# Nanobody designs against an Acidobacteriota carrier domain

The nanobody covers a surface of helices and adjoining loops on a carrier domain-containing protein from Acidobacteriota. This surface mixes aliphatic and aromatic side chains with serines and charged residues. All structures and outcomes here come from computational prediction, not from measurement.

Target sequence: MADRDRITKAVYLAVDALNAELPAGVSVEKSLDAPVYGAGGKLESLDIVTLIMEVEEKINAEFGTDITIADENLLSKQKSPFSTIGTLIDYLEETLKEDSSVV

Starting nanobody: QVQLVESGGALVQPGGSLRLSCAASGFGFSILDSRWYRQAPGKEREWVATINMFGDYTAYEDSVKGRFTISRDDARNTVYLQMNSLKPEDTAVYYCAKAIFDLVRRIPYYSWGQGTQVTVSS

In silico complex, binder last:
């Protein structure tokens, strides 16, 4: 929990980076309820990969780590962690606790 | 590298059913989403159905909604299109497309099959 605010900061920096690459009229809001992917979400599957790779970079910068987040485990999940920004943050928080090298 | 092979296209009478398959082969990749498109003679290719990266969201073009169902078998890297209550206007070459992530190069890209012919005629 102590690092959730830092994870949120990293995700919002990643959203800023993604939005700069998206077509005019397409963007993701920086809020926990913002839809990302699936029903109501604005992003295509390739944009999700771009977002996750940006999140990976920002997380590593924030925590001083060199981890890979966009990997087979995330990309093969049976349920989407990308419904909203909030569900993405929940996923990242759980994943980073599991690695224990990132808090 | 990923190769996509569609199968299951046939000649069928109006009101009939078909199930199309699209198998992905290769290694070192993840499937991000899968889509079906179709192209009737003299028309542009049109989107038919999508199943998202995680299989928890599907979407359909209005004219096929309630008649067609997209599904997948992750163990076989195969996506299906179940087509019921077929109509002559469903006659087309059906194409599978998948958004792919190369796990080694970390590069996303789209891949297309070569198509399978569906003909609905009495």
């Amino acid at each position: 929990m102590a690092d959730r605010d830092r994870i949120t900061k990293a995700v919002y920096l990643a959203v800023d980076a993604l939005n700069a690459e998206l077509p005019a009229g397409v963007s993701v809001e920086k809020s926990l309820d913002a839809p990302v992917y699936g029903a109501g979400g604005k992003l295509e599957s390739l944009d999700i990969v771009t977002l996750i790779m940006e999140v990976e970079e920002k997380i590593n910068a924030e925590f001083g780590t060199d981890i890979t987040i966009a990997d087979e485990n995330l990309l093969s999940k049976q349920k989407s962690p990308f419904s909203t920004i909030g569900t993405l943050i929940d996923y990242l928080e759980e994943t980073l606790k599991e690695d224990s090298s990132v808090v | 590298q990923v190769q996509l092979v569609e199968s299951g296209g046939a000649l069928v009478q109006p009101g009939g059913s078909l199930r199309l398959s699209c198998a992905a082969s290769g290694f070192g990749f993840s499937i991000l989403d899968s889509r079906w498109y179709r192209q009737a003679p003299g028309k542009e290719r049109e989107w038919v159905a999508t199943i998202n990266m995680f299989g928890d969201y599907t979407a359909y073009e209005d004219s096929v909604k309630g008649r067609f169902t997209i599904s997948r078998d992750d163990a076989r890297n195969t996506v299906y299109l179940q087509m019921n209550s077929l109509k002559p206007e469903d006659t087309a070459v059906y194409y599978c497309a998948k958004a792919i992530f190369d796990l080694v190069r970390r590069i996303p890209y789209y891949s297309w099959g070569q198509g399978t012919q569906v003909t609905v005629s009495s």

Numbering is sequential along each chain and follows no antibody scheme. All mutations are in the binder, and target residues are identified as such. Each design is made from the current lead, the best design so far, which is initially the starting nanobody.

## Leu33, Trp52 and Tyr54

Putting leucine in place of Asp33, tryptophan in place of Asn52 and tyrosine in place of Phe54 yields a binder predicted to grip the target far less firmly than the current lead.

In the lead, Asp33 in CDR1 hydrogen-bonds to target Ser45, while Asn52 and Phe54 in CDR2 rest against target Tyr37. The variant cannot be placed reliably, so no new contacts are available to explain the loss.

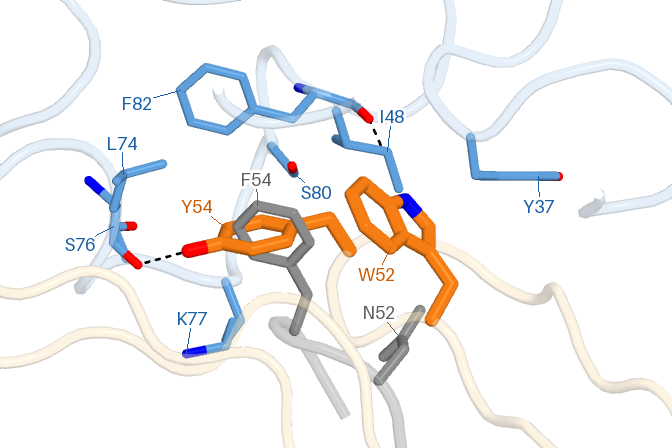
Tyrosine in place of Phe54 and tryptophan in place of Asn52, with old side chains gray, new ones orange and target residues, including Tyr37 and Phe82, blue. Each close-up shows one of several predicted models, with close polar atoms joined by dashes; the description keeps to bonds found in a majority of the models.

## Val30 and Arg57

With valine in place of Ser30 and arginine in place of Tyr57, the predicted bond with the target is stronger than in the current lead.

Ser30 in CDR1 touches only target Leu75, whereas Val30 also reaches target Glu72 and Ser76, plausibly because a branched, nonpolar side chain covers this helical patch better. In CDR2, Arg57 trades the tyrosine's contact with target Ala39 for a hydrogen bond to the backbone of target Gly38. Either mutation could account for the gain, and both are carried forward.

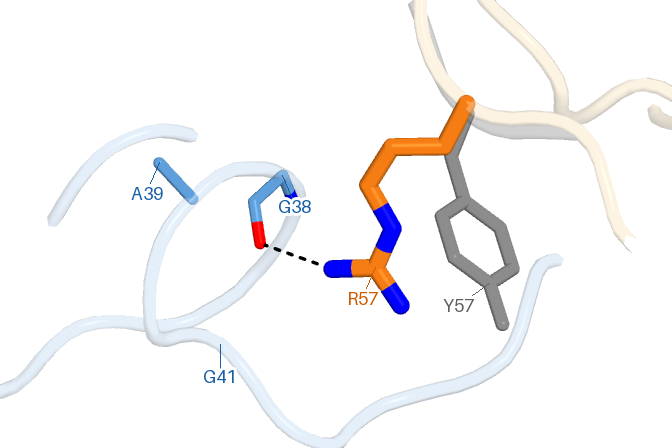
Arginine in place of Tyr57, with the old binder laid onto the new pose and target Gly38, Ala39 and Gly41 drawn.

## Leu53, Gly54 and Lys103

The model suggests that leucine in place of Met53, glycine in place of Phe54 and lysine in place of Leu103 leave affinity lower than before.

Leu53 lacks the methionine's backbone hydrogen bond to target Tyr37. Gly54 hydrogen-bonds to target Gln78 but has no ring to lay against target Tyr37 and Phe82. These CDR2 losses appear to outweigh a new salt bridge between Lys103 in CDR3 and target Glu72.

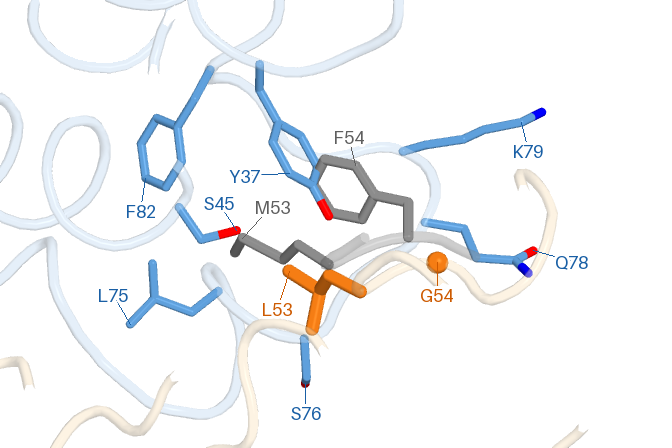
Leucine in place of Met53 and glycine in place of Phe54, with target Tyr37, Gln78 and Phe82.

## Leu53, Gly54 and Leu101

The binder takes leucine in place of Met53, glycine in place of Phe54 and leucine in place of Phe101, and its computed affinity falls.

Here Leu53 keeps only target Leu75, and Gly54 makes no lasting contact. In CDR3, Phe101 spans target Val49, Met53 and Leu75, of which the smaller leucine reaches just Val49. Thinner hydrophobic coverage by both loops is a likely cause.

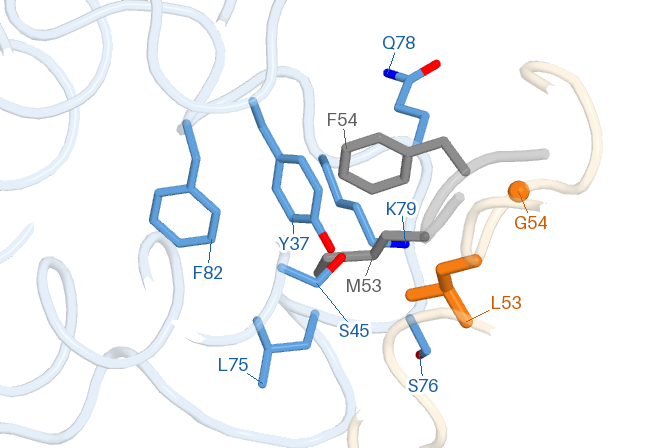
Leucine in place of Met53 and glycine in place of Phe54, with target Tyr37, Leu75 and Phe82.

## Trp54, Ser57 and Gly99

The variant with tryptophan in place of Phe54, serine in place of Arg57 and glycine in place of Ala99 is predicted to be a far stronger binder than the current lead.

Trp54 keeps target Tyr37 and Phe82 and adds target Lys77, Lys79, Ser80 and Pro81. It also hydrogen-bonds to the backbone of target Leu74, which a phenylalanine ring, lacking the indole NH, cannot do. The Ser57 backbone and the unchanged Asp56 both gain hydrogen bonds to target Tyr37, while Gly99 in CDR3 nearly loses contact with target Leu46. The closer CDR2 fit probably explains the gain, though no mutation is isolated. All three enter the new lead.

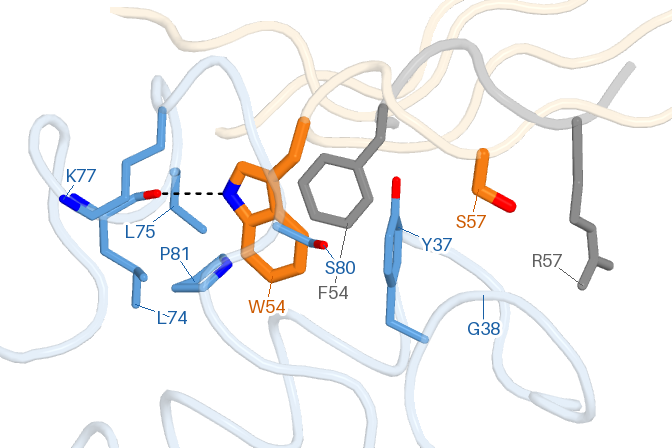
Tryptophan in place of Phe54 and serine in place of Arg57, with target Tyr37, Leu74, Lys77 and Pro81.

## His35 and Val99

Histidine in place of Arg35 and valine in place of Gly99 give a binder expected to hold the target far less firmly than the current lead.

Val99 restores packing against target Leu46, but His35 loses the salt bridge to target Glu44. Histidine is shorter than arginine and mostly neutral, so it is probably a poor partner for that carboxylate.

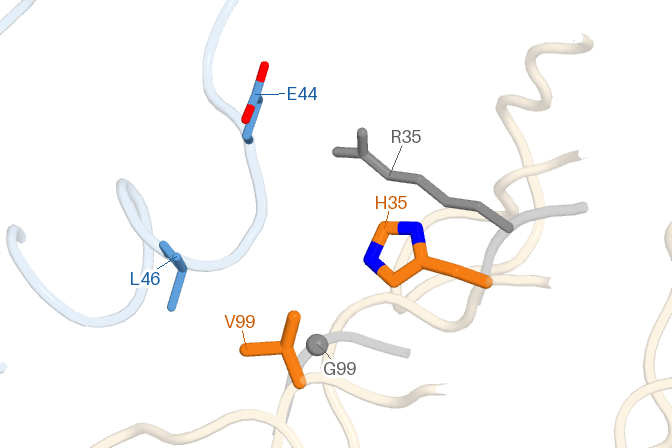
Valine in place of Gly99 and histidine in place of Arg35, with target Glu44 and Leu46.

## Val31, Ser106 and Arg109

With valine in place of Ile31, serine in place of Arg106 and arginine in place of Tyr109, modelled binding is far weaker than in the current lead.

Ile31 and Tyr109 only graze the target, whereas Arg106 in CDR3 forms a salt bridge with target Glu56 and a hydrogen bond to the backbone of target Ala70. Its removal is the natural suspect, but the variant has no trustworthy pose to confirm this.

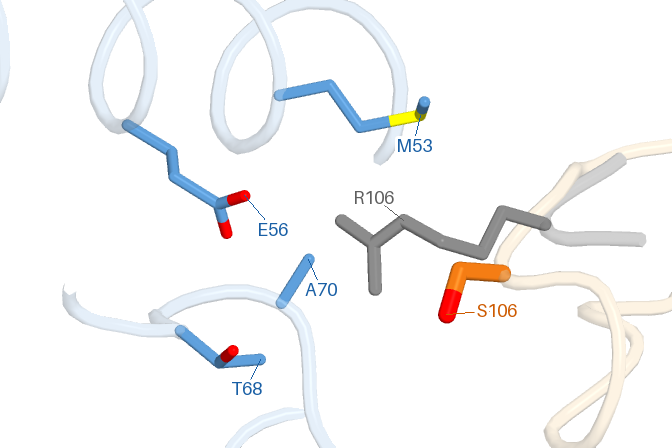
Serine in place of Arg106, with target Met53, Glu56, Thr68 and Ala70.

## Lys109 and Leu110

According to the model, lysine in place of Tyr109 and leucine in place of Tyr110 leave affinity much lower than before.

Position 109 stays marginal. The Tyr110 ring in CDR3 lies against target Leu46, which Leu110 hardly reaches. Binder Met53 and Trp54 also lose hydrogen bonds, suggesting that the disturbance spreads to CDR2.

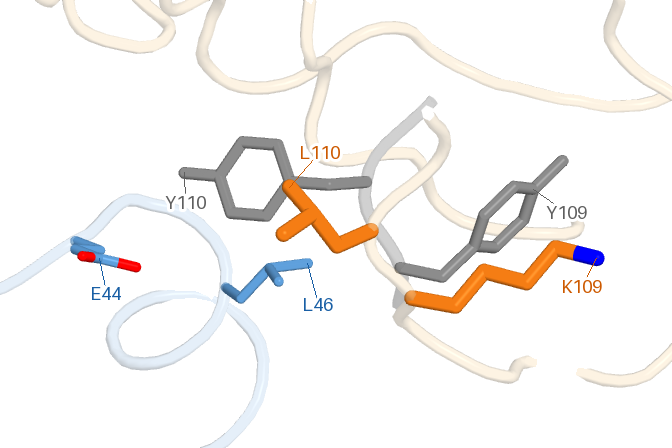
Leucine in place of Tyr110 and lysine in place of Tyr109, with target Glu44 and Leu46.

## Tyr52, Leu54 and Asn103

The binder receives tyrosine in place of Asn52, leucine in place of Trp54 and asparagine in place of Leu103, and its predicted affinity falls sharply.

Despite its size, Tyr52 only brushes target Tyr37. Leu54 meets target Tyr37 and Gln78 but gives up most of the loop that tryptophan covers. A hydrogen bond from Asn103 to target Glu72 apparently cannot compensate.

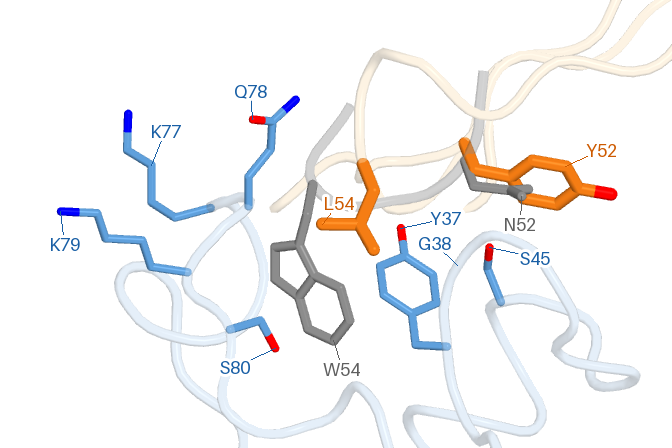
Leucine in place of Trp54 and tyrosine in place of Asn52, with target Tyr37, Gln78 and Ser80.

## Tyr106 and Asn110

The design with tyrosine in place of Arg106 and asparagine in place of Tyr110 is computed to be a far weaker binder than the current lead.

Tyr106 sits against target Thr68 and Ala70 but has no charge to pair with target Glu56. The small, polar Asn110 scarcely meets target Leu46. Both losses plausibly loosen CDR3.

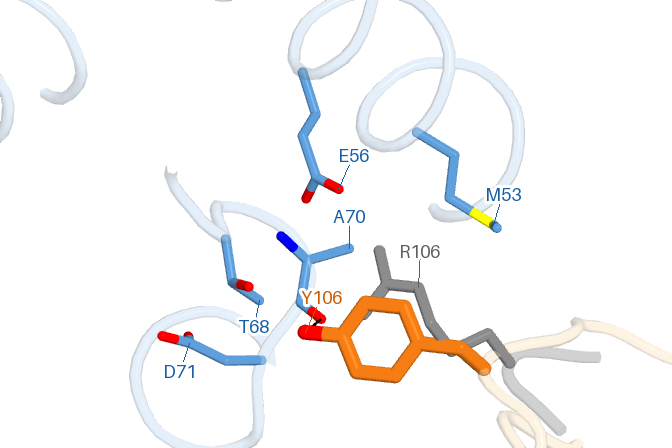
Tyrosine in place of Arg106, with target Glu56, Thr68 and Ala70.

## Leu53 and Gly54

Leucine in place of Met53 and glycine in place of Trp54 yield a binder predicted to grip far less firmly than the current lead.

Both new residues hydrogen-bond to target Tyr37 through their backbones. However, Leu53 misses target Ser45 and Ile48, the indole's packing disappears, and Asp56 lets go of target Tyr37. Backbone bonds seem unable to replace side-chain coverage here.

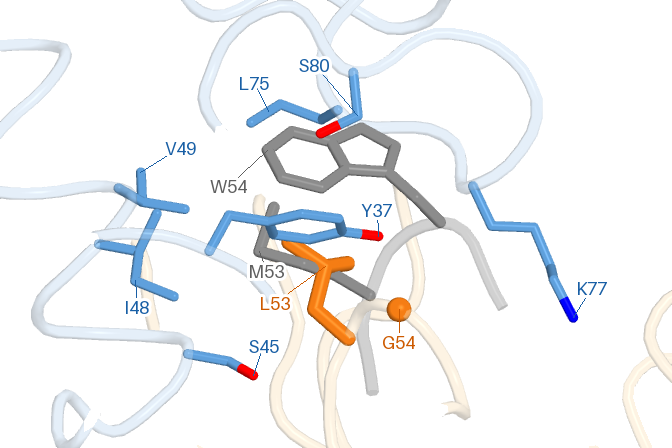
Glycine in place of Trp54 and leucine in place of Met53, with target Tyr37, Ser45 and Ile48.

## Val55 and His110

In the variant with valine in place of Gly55 and histidine in place of Tyr110, the computed bond with the target is much weaker than in the current lead.

His110 still contacts target Leu46. Val55 now presses on target Tyr37 and Gly38, while binder Asn52 and Met53 lose that tyrosine. A branched residue may reshape CDR2 where glycine allows a close fit.

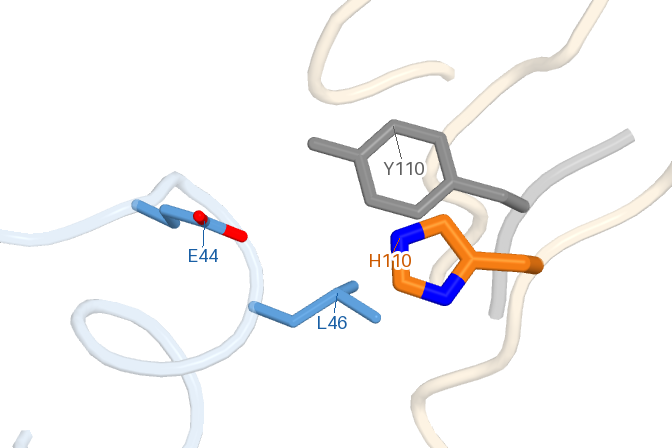
Histidine in place of Tyr110, with target Glu44 and Leu46.

## Lys30 and Phe54

The model indicates that lysine in place of Val30 and phenylalanine in place of Trp54 leave affinity far lower.

Lys30 retains only target Leu75 and forms no salt bridge with target Glu72. Phe54 holds target Tyr37, Ser80 and Phe82 but loses the other loop contacts and the hydrogen bond to target Leu74. This suggests that tryptophan offers more than aromaticity, although the lysine may share the blame.

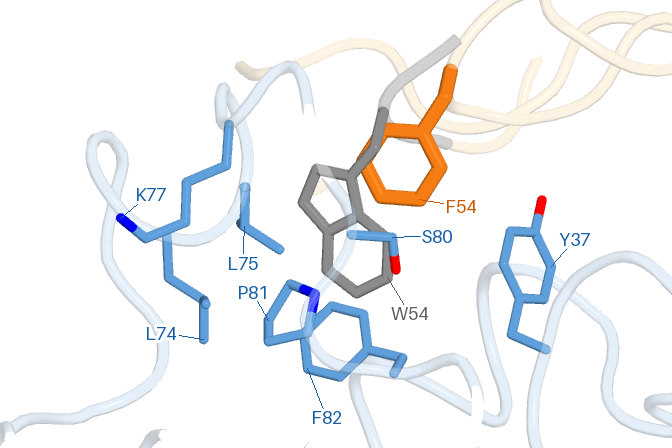
Phenylalanine in place of Trp54, with target Tyr37, Leu74, Ser80 and Phe82.

## Ile55 and Ile101

The binder is modified with isoleucine in place of both Gly55 and Phe101, and its expected affinity drops steeply.

No dependable pose emerges. Judging from the lead, Ile55 may crowd CDR2 beside target Tyr37, and Ile101 may be too short to span target Val49, Met53 and Leu75.

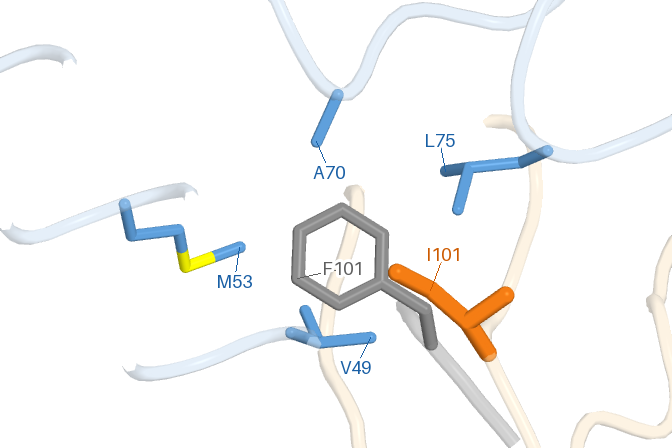
Isoleucine in place of Phe101, with target Val49, Met53, Ala70 and Leu75.

## Trp30, Ser56 and Lys106

With tryptophan in place of Val30, serine in place of Asp56 and lysine in place of Arg106, the design is predicted to be a much weaker binder than the current lead.

Its placement is too uncertain for contacts to be read. Tryptophan may be too bulky beside target Leu75, and serine may not reproduce the aspartate's hydrogen bonds to target Tyr37 and Ser80. Lysine keeps arginine's charge but not its hydrogen-bonding geometry.

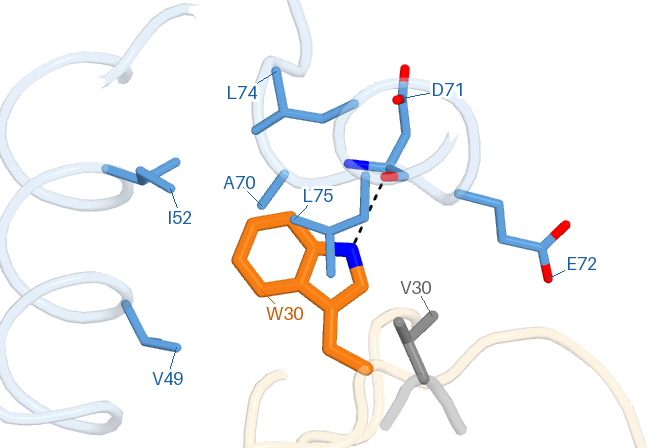
Tryptophan in place of Val30, with target Glu72, Leu74 and Leu75.

## Asn35 and Gln54

Asparagine in place of Arg35 and glutamine in place of Trp54 produce a binder whose modelled grip is far looser than the current lead's.

Asn35 loses the salt bridge to target Glu44, and Gln54 touches only target Tyr37. These neutral amides apparently replace neither the charge nor the broad ring.

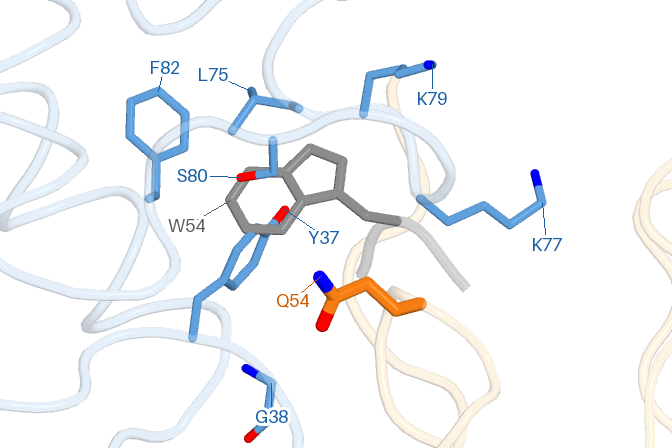
Glutamine in place of Trp54, with target Tyr37, Lys77, Ser80 and Phe82.

## Glu32 and Glu101

The model suggests that glutamate in place of both Leu32 and Phe101 leaves affinity far lower than before.

In the lead, both residues lie against target Val49, and Phe101 also covers target Met53 and Leu75. The variant has no reliable pose, but burying carboxylates on this nonpolar patch would probably be costly.

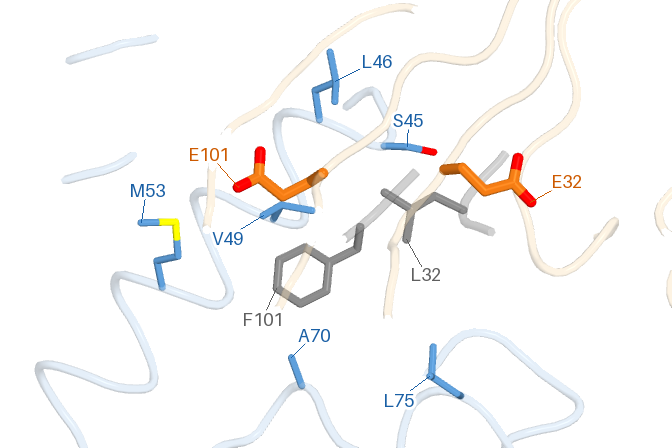
Glutamate in place of Phe101 and Leu32, with target Val49, Met53 and Leu75.

## Thr57 and Tyr103

The binder takes threonine in place of Ser57 and tyrosine in place of Leu103, and its predicted affinity falls.

Tyr103 adds a hydrogen bond to target Glu72, but Thr57 loses hold of target Tyr37, and Trp54 no longer bonds to target Leu74. The CDR2 losses seem to outweigh the gain.

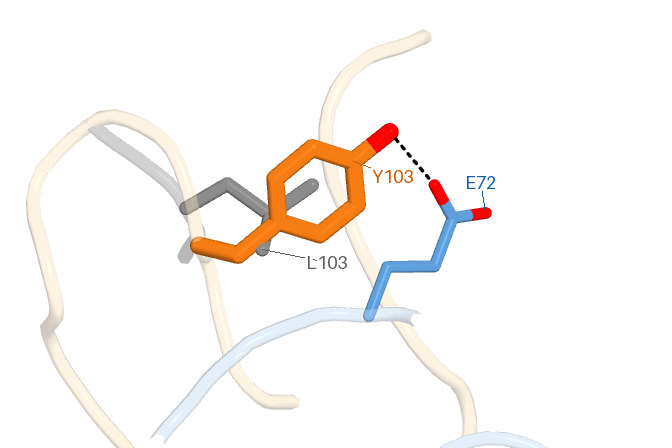
Tyrosine in place of Leu103, with target Glu72.

## The resulting nanobody

The best design overall has valine in place of Ser30, tryptophan in place of Phe54, serine in place of Tyr57 and glycine in place of Ala99. It is predicted to bind far more strongly than the starting nanobody, and its interface is modelled with confidence.

Final sequence: QVQLVESGGALVQPGGSLRLSCAASGFGFVILDSRWYRQAPGKEREWVATINMWGDSTAYEDSVKGRFTISRDDARNTVYLQMNSLKPEDTAVYYCAKGIFDLVRRIPYYSWGQGTQVTVSS

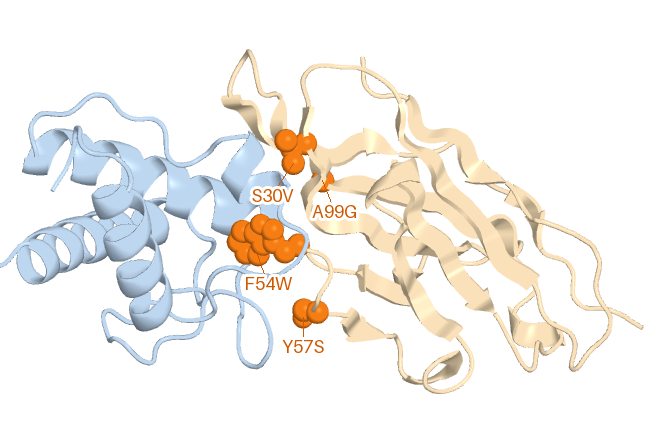
The whole final complex, with the target pale blue, the binder pale orange and side chains that differ from the start as orange spheres.

## What this target wants from a binder

Because every design combines mutations, preferences at single positions are inferences. The predictions favor a CDR2 fitted closely around target Tyr37 and the target loop from Lys77 to Phe82. Trp54 supplies a broad ring with a hydrogen-bond donor, Met53 adds flexible packing, Asp56 and Ser57 provide hydrogen bonds, and Asn52 and Gly55 keep the loop compact.

On the helices, they favor nonpolar cover: Val30 at target Leu75, Leu32 and Phe101 around target Val49, and Tyr110 at target Leu46. They also favor long, positive side chains at the acidic sites, with Arg35 paired to target Glu44 and Arg106 to target Glu56.

The predictions disfavor designs that shrink the rings at binder positions 54, 101 or 110, replace either arginine, add bulk at 52 or 55, put a large residue at 30, or bring acids onto the nonpolar patch. New polar contacts from position 103 to target Glu72 do not rescue designs that lose their CDR2 fit.